# Fitting a nanobody to a gammaproteobacterial DNA-binding protein

The surface covered by this nanobody lies on a small DNA-binding protein from Gammaproteobacteria, possibly one domain of a larger chain. Two helical stretches supply methionine, leucine and isoleucine side chains, with a short strand, loops and several charged residues around them.

Target sequence: MKSVTIEAKTFAEMLGITEGELIFAIKKTGTFKNKTIPQPHEPHKSNNRFLYSDVMRFIESLKDKENR

Starting nanobody: QVQLVESGGGVVQPGRSLRLSCAASGSIDDLDTVGWYRQAPGKQRELVASIMVEIGTTNYADSVKGRFTISRDNSKNTMYLQMNSLKPEDTAVYYCYALSLTLSRVRRVDIYKYWGQGTQVTVSS

Computed backbone of the complex, before any changes:
């Protein structure tokens, strides 16, 4: 079964930030709003695609209140 | 098939407030992110504020944090941008926008972007 991916630009648009802001967050903290950003899909090939399922799960995780 | 209609723009003095409204119609239950962009003369369109629809989480451009508030009503048919402490640099055409992602039967993500017509906000003495 082939995995479905989206571009980093689209992921950033869903979060309401620029692609540059997303890439900066990945590089500097690995987090957005205190939640760990999913790893790019197949990062050995590129850093600009993400699994659709990872993105949707990440967005759902932002619903949770702050840890602890 | 989403239509967005803005209202509430106008001319106001610096330090005053305006509230923009965006009425949404059509297939609005499938929207992922909604929000506001603006475009000043000679500048690129920029994101102002957004809401991730299903979870309610908001995000703001740094230039408007603490002054602007985005919200939705309970019906989710209308969203608002409350703009307080307006400055001349807030002068722009403000656009309501919506983003929808759908997973097609062929396992492809289809991306739909919808824009309103724009409403002018002018902040001047």
């Amino acid at each position: 079964m082939k995995s479905v991916t989206i571009e980093a630009k689209t992921f950033a648009e869903m979060l309401g930030i620029t692609e540059g802001e997303l890439i900066f967050a990945i590089k500097k903290t690995g987090t957005f709003k205190n939640k760990t950003i999913p790893q790019p899909h197949e990062p050995h090939k590129s850093n600009n695609r993400f699994l659709y399922s990872d993105v949707m799960r990440f967005i759902e995780s932002l619903k949770d209140k702050e840890n602890r | 098939q989403v239509q967005l209609v803005e209202s509430g723009g106008g001319v106001v003095q610096p330090g005053r407030s305006l509230r923009l409204s965006c009425a949404a119609s059509g297939s609005i239950d499938d929207l992922d992110t909604v929000g506001w962009y603006r475009q000043a003369p000679g500048k690129q369109r920029e994101l102002v504020a957004s809401i991730m629809v299903e979870i309610g989480t908001t995000n703001y451009a740094d230039s408007v944090k603490g002054r602007f508030t985005i919200s939705r009503d309970n019906s989710k048919n209308t969203m608002y941008l409350q703009m307080n402490s307006l400055k001349p640099e807030d002068t722009a055409v403000y656009y309501c926008y919506a983003l929808s992602l759908t997973l097609s039967r062929v396992r492809r993500v289809d991306i739909y972007k919808y824009w309103g017509q724009g409403t002018q906000v002018t902040v001047s003495s």

Residues are numbered sequentially along each chain, without an antibody numbering scheme. The binder's CDR1 meets target M14, its CDR2 reaches target L15, K33 and the helix carrying I59, and its CDR3 lies along the target's N-terminal region. Every structure and outcome here is a computed estimate, presumably reasonable but never measured.

## Round 1: I55->N and N59->F

Binder I55 rests against target I59, L62 and K63, while binder N59 hydrogen-bonds to the backbone of target G16. Replacing both is predicted to destabilize the complex severely, and the starting design stays. The variant cannot be placed reliably. Making a nonpolar contact polar and removing a hydrogen-bonding amide could each be responsible.

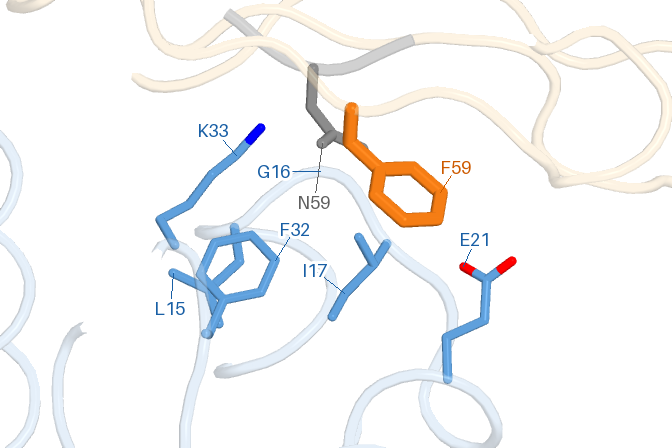
Binder N59->F near target G16 and K33, with the old side chain gray, the new one orange and target residues blue. In every panel, a dashed line is a polar contact in that particular model; the text goes by what most predictions agree on, which may be fewer bonds.

## Round 2: T58->D and N59->Q

The backbone of binder T58 hydrogen-bonds to target K33, next to the bond from binder N59 to target G16. This pair scores below the starting design and is dropped. Its binding geometry is uncertain. Glutamine keeps the amide, but its extra methylene may put that group out of register.

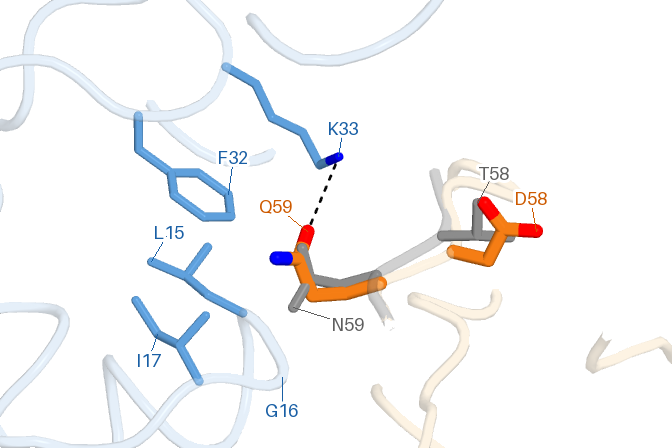
Binder T58->D and N59->Q beside target G16, F32 and K33.

## Round 3: E54->S and R107->G

Binder E54 in CDR2 has no consistent partner, and R107 in CDR3 leans on target M1. The modelled interaction gets stronger, and both substitutions carry forward. S54 only grazes target I59, as G107 does target V4, so new contacts explain little. Shedding long, charged side chains may help, though neither change is tested alone.

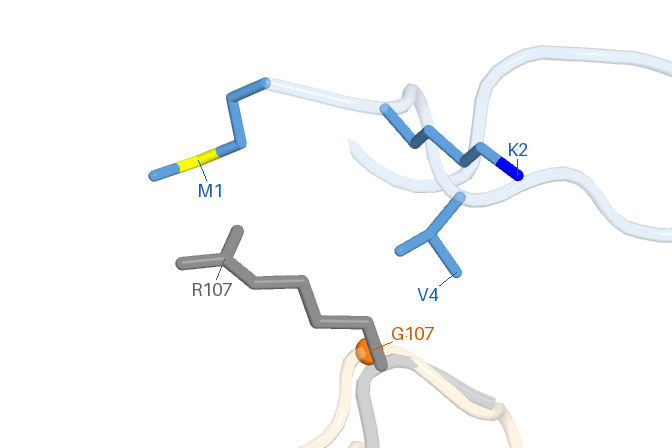
Binder R107->G near target M1, K2 and V4.

## Round 4: T58->V and L103->V

Binder T58 bonds through its backbone to target K33, and binder L103 sits against target V4 and Y52. The variant underperforms the best design so far in silico and is set aside.

V103 keeps both partners, but V58 merely brushes target K33. Binder V109 loses target Y52, while binder T57 gains target E66. The missing hydrogen bond is one plausible cost: changing a side chain can disturb a backbone contact.

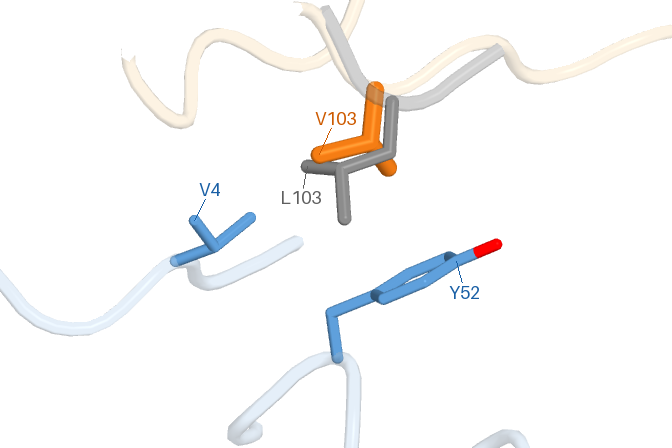
Binder L103->V with target V4 and Y52.

## Round 5: G107->E and V109->F

In CDR3, G107 skims target V4, and V109 nestles among target V4, I6 and Y52. The calculation strongly disfavors the pair, so neither is kept. No dependable arrangement emerges. The phenyl ring may be too large for the space, or glutamate may restrict a loop that glycine leaves flexible.

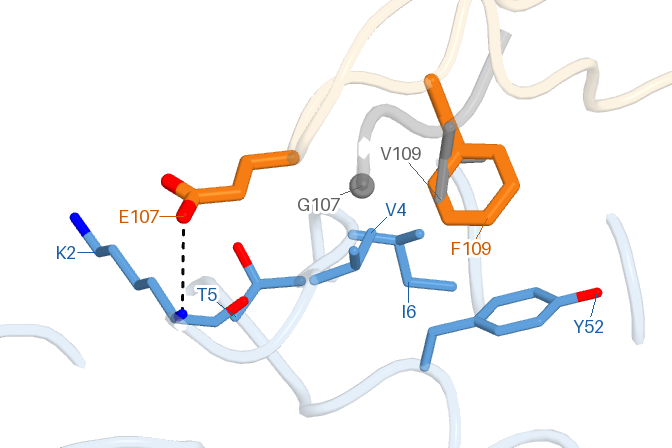
Binder G107->E and V109->F near target V4, I6 and Y52.

## Round 6: L99->Y and V109->I

Binder L99 lies against target E13 and M14, and binder V109 against target V4, I6 and Y52. The result scores far below the best design so far and is discarded. Its placement is unresolved. Both side chains grow, so crowding is a reasonable guess.

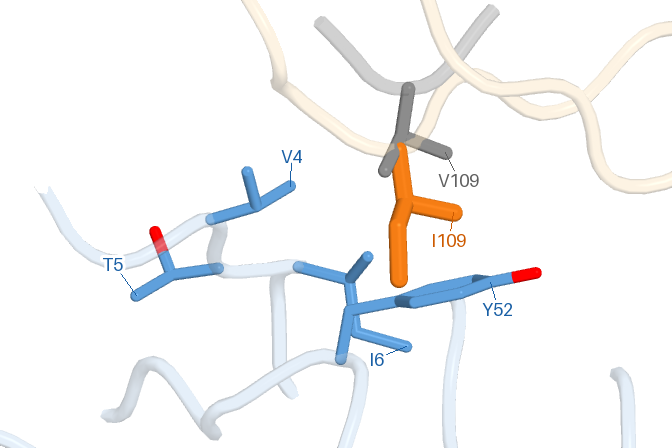
Binder V109->I, laid onto the earlier design's pose, with target V4, I6 and Y52.

## Round 7: L99->D and V109->L

The same binder positions change again, L99 from its seat on target E13 and M14, and V109 from target V4, I6 and Y52. The modelled interaction gets much weaker, and the original residues stay.

The nanobody now sits differently, with D99 forming a salt bridge to target K27 and L109 meeting target G20, I23 and F24. A charge beside target M14 may make the original arrangement costly. Attractive individual contacts need not add up to a better interface.

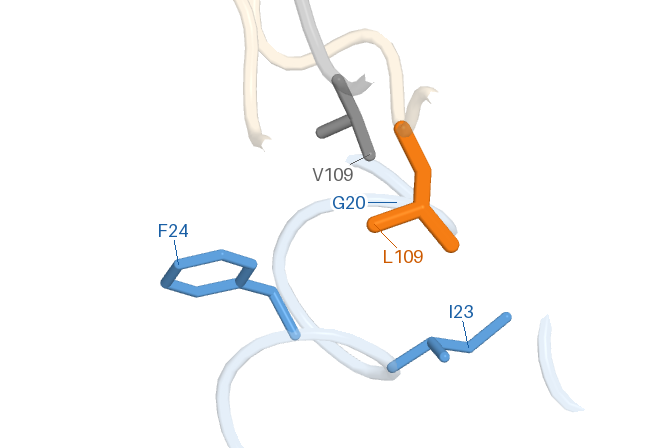
Binder V109->L with target G20, I23 and F24, the old binder laid onto the new pose.

## Round 8: I111->S

Binder I111 in CDR3 covers target T10. Serine here is predicted to destabilize the complex and is not retained.

S111 hydrogen-bonds to target E13, and binder G107 and V109 gain backbone bonds to target T5. However, binder T33, M52 and L101 lose packing against target M14, I59 and I6, respectively, and binder R108 approaches the like-charged target R49. The added hydrogen bonds apparently do not repay these costs.

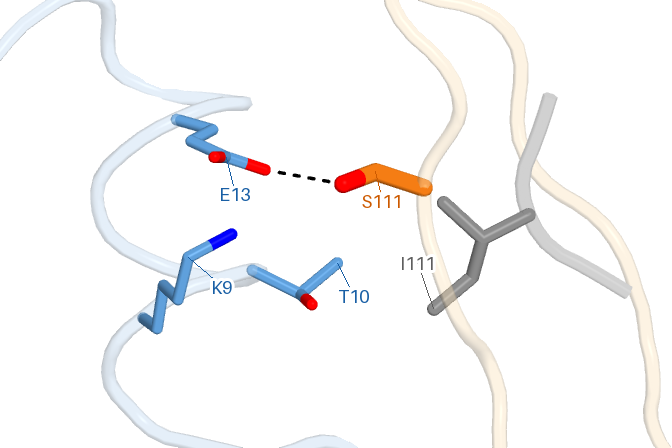
Binder I111->S beside target K9, T10 and E13.

## Round 9: D32->Y and I111->L

Binder D32 in CDR1 contacts target M14, a helical turn from where binder I111 meets target T10. In silico, the pair underperforms badly and is dropped. There is no trustworthy pose to inspect, leaving tyrosine's bulk and leucine's different branching as possible causes.

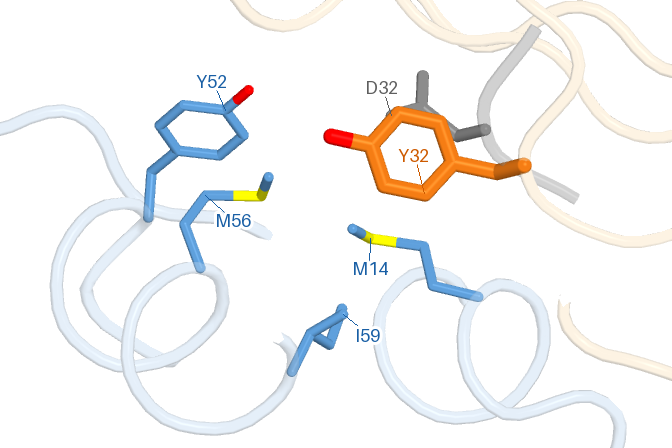
Binder D32->Y near target M14, Y52, M56 and I59.

## Round 10: S50->F and T58->I

Binder S50 in CDR2 makes only glancing contact with target L15 and G16, while binder T58 has its backbone bond to target K33. The variant is heavily disfavored by the calculation, so the best design so far stands. Its contacts cannot be assigned. A ring may not fit where serine sits, and isoleucine might disturb the backbone bond.

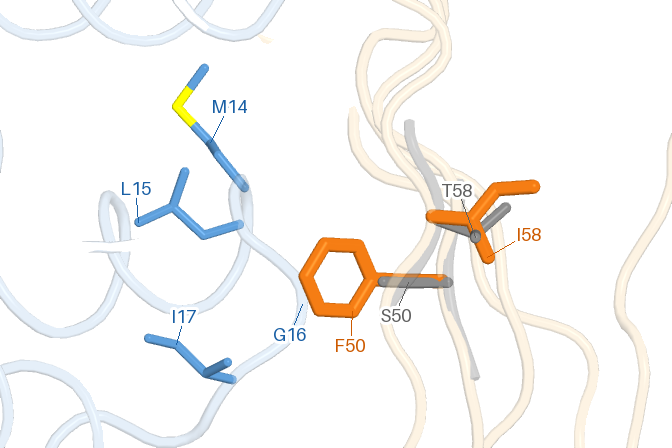
Binder S50->F and T58->I, laid onto the earlier design's pose, near target L15 and G16.

## Round 11: L99->M and G107->A

Binder L99 presses on target E13 and M14, and binder G107 lightly touches target V4. These modest changes score far below the best design so far and are left behind.

Both new residues keep the same partners. Elsewhere, binder T33, L47 and I55 lose packing with target M14, G16 and I59, respectively. Binder T33 gains a bond to the backbone of target E13, and binder S50 settles against target G16 and bonds to its backbone. This suggests a shifted interface, but does not readily explain so large a drop.

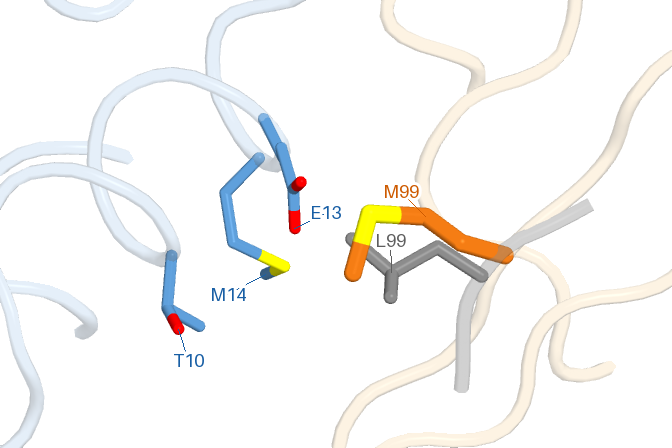
Binder L99->M with target T10, E13 and M14.

## Round 12: M52->W and L103->W

Binder M52 reaches target L15, I59 and L62, and binder L103 contacts target V4 and Y52. With two tryptophans, the modelled interaction weakens sharply, and neither is adopted. The prediction settles on no clear pose. Both sites are largely nonpolar, so size is a likelier problem than polarity.

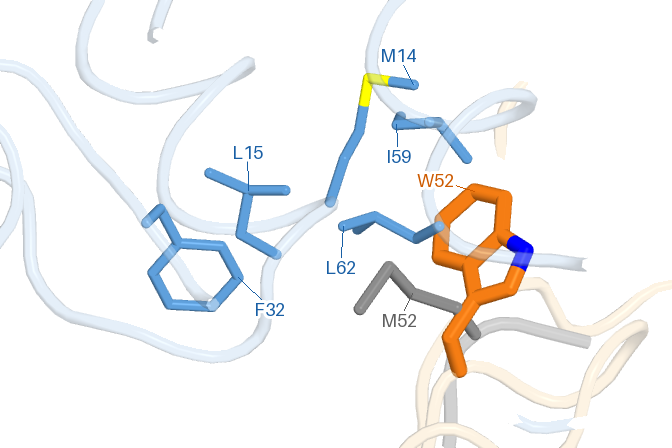
Binder M52->W among target L15, F32, I59 and L62.

## Round 13: T57->V

Binder T57 in CDR2 lies alongside target K33. Valine is predicted to stabilize the complex and joins the best design so far.

V57 keeps that contact and adds target L62. Because the substitution stands alone, the credit belongs to it. Exchanging a hydroxyl for a methyl preserves the shape and probably better suits the neighboring leucine and the hydrocarbon stem of the lysine.

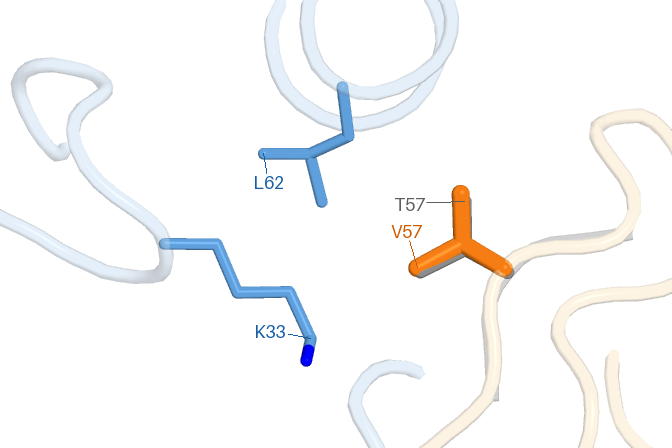
Binder T57->V with target K33 and L62.

## Round 14: T33->D and I111->T

Binder T33 both rests on target M14 and hydrogen-bonds to its backbone, while binder I111 covers target T10. The pair underperforms by a wide margin in silico and is discarded. No reliable complex is obtained. Aspartate may bury a charge beside methionine, and threonine offers less nonpolar surface than isoleucine.

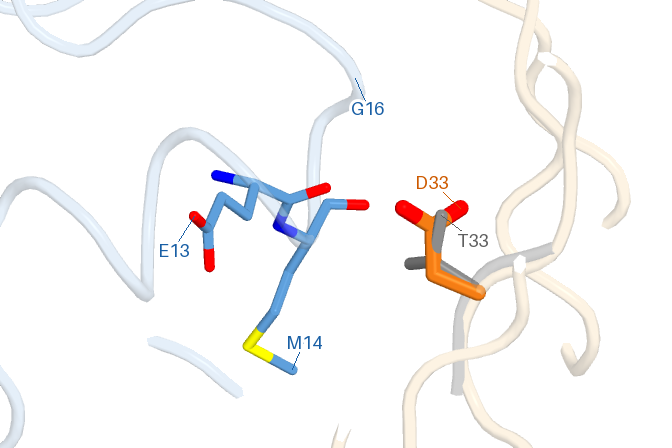
Binder T33->D, laid onto the earlier design's pose, near target E13, M14 and G16.

## Round 15: S50->Y

Binder S50 just reaches target L15 and G16. Tyrosine alone is predicted to destabilize the complex greatly, so serine stays. The variant has no well-defined placement. Together with round 10, this suggests that serine occupies a tight space: light contact does not necessarily mean room to grow.

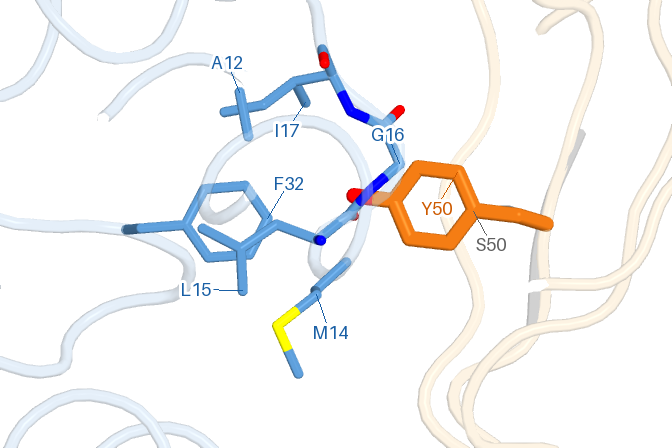
Binder S50->Y, laid onto the earlier design's pose, near target L15, G16 and I17.

## Round 16: S50->Y and I55->L

Binder S50 borders target L15 and G16, and binder I55 leans on target I59, L62 and K63. The combination scores far below the best design so far and is dropped. Its geometry is again uncertain. Since tyrosine alone causes a large predicted loss, all that can be said of leucine is that it does not rescue it.

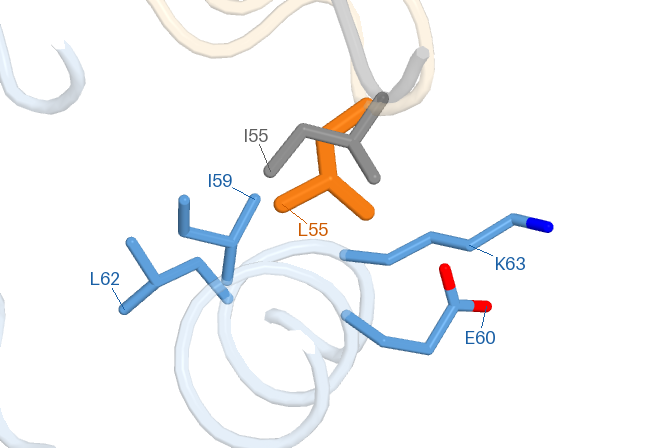
Binder I55->L, laid onto the earlier design's pose, with target I59, L62 and K63.

## Round 17: T33->S

Binder T33 holds target M14 through packing and a hydrogen bond. The calculation disfavors serine, and threonine remains.

S33 only brushes target E13 and M14, and the hydrogen bond is gone although the hydroxyl is still present. Binder M52 and N59 also lose packing with target I59 and K33, respectively. Threonine's methyl group probably both fills space and orients the hydroxyl.

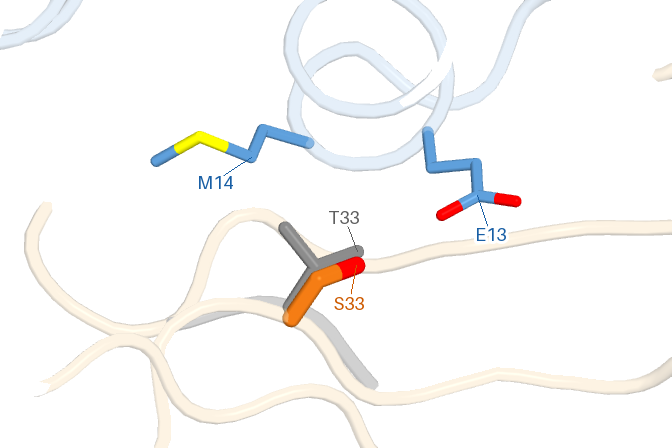
Binder T33->S beside target E13 and M14.

## Round 18: M52->I and I55->V

Binder M52 touches target L15, I59 and L62, and binder I55 touches target I59, L62 and K63. The variant outperforms the best design so far in silico, and both substitutions are kept.

I52 now contacts target L15, and V55 contacts target I59 and K63. Binder N59 loses its hydrogen bond and packing with target K33. These reduced contacts do not explain the gain. Compact, beta-branched side chains may steady CDR2, but their separate contributions are unknown.

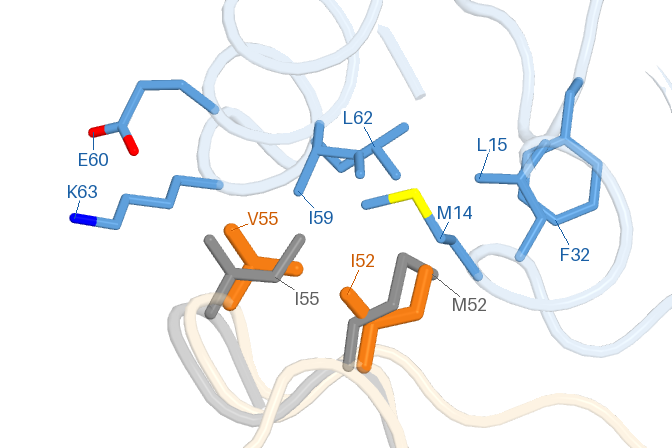
Binder M52->I and I55->V with target L15, I59, L62 and K63.

## Round 19: S50->R and V57->Y

Binder S50 sits at the edge of target L15 and G16, and binder V57 rests on target K33. The modelled interaction becomes far weaker, so neither substitution is taken up. No credible pose is found. Arginine may crowd position 50 as the aromatic rings seem to, although tyrosine at 57 could also contribute.

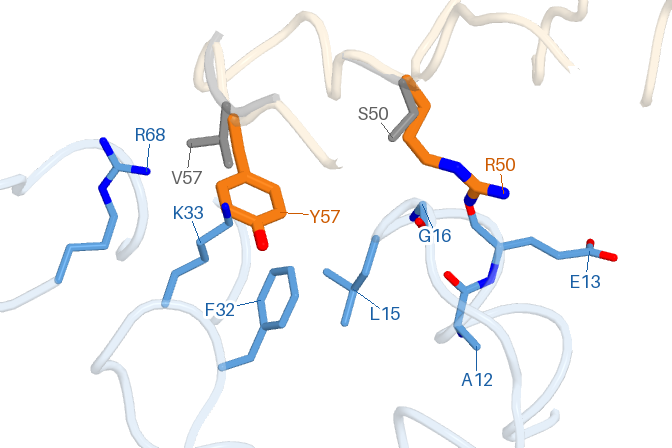
Binder S50->R and V57->Y, laid onto the earlier design's pose, near target L15, G16 and K33.

## The resulting design

The overall best design comes from round 18 and carries M52->I, E54->S, I55->V, T57->V and R107->G. It scores far above the starting nanobody, and its interface is predicted with confidence.

Final nanobody: QVQLVESGGGVVQPGRSLRLSCAASGSIDDLDTVGWYRQAPGKQRELVASIIVSVGVTNYADSVKGRFTISRDNSKNTMYLQMNSLKPEDTAVYYCYALSLTLSRVGRVDIYKYWGQGTQVTVSS

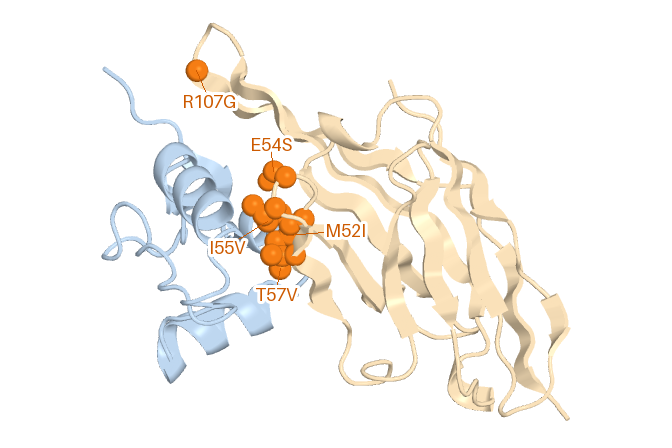
The whole final complex, with the target pale blue, the binder pale orange and side chains that differ from the start as orange spheres.

## What this target wants from a binder

The predictions favor closely fitted, medium-sized aliphatic side chains. Binder L99, L101 and I111 cover the helix bearing target T10, E13 and M14, while binder L103 and V109 cover target V4, I6 and Y52. In CDR2, the favored set is compact and branched: I52 on target L15 together with V55 on target I59 and K63, plus V57 on target K33. Of the retained substitutions, only T57->V is shown to help the prediction by itself. The small S54 and G107 are favored as a pair.

A few polar contacts complete the modelled interface. Binder position 33 prefers threonine to serine against target M14. Binder T58 bonds through its backbone to target K33, and binder N59 bonds to the backbone of target G16. The salt bridge from binder K113 to target E13 and the contact of framework L47 with target G16 persist, but like L101 these positions are never varied.

The calculations argue against enlarging binder S50 and against trading the packing of binder I111 for a hydrogen bond. Every variant that introduces an aromatic ring or a charged residue also scores lower, although most carry a second substitution that could share the blame.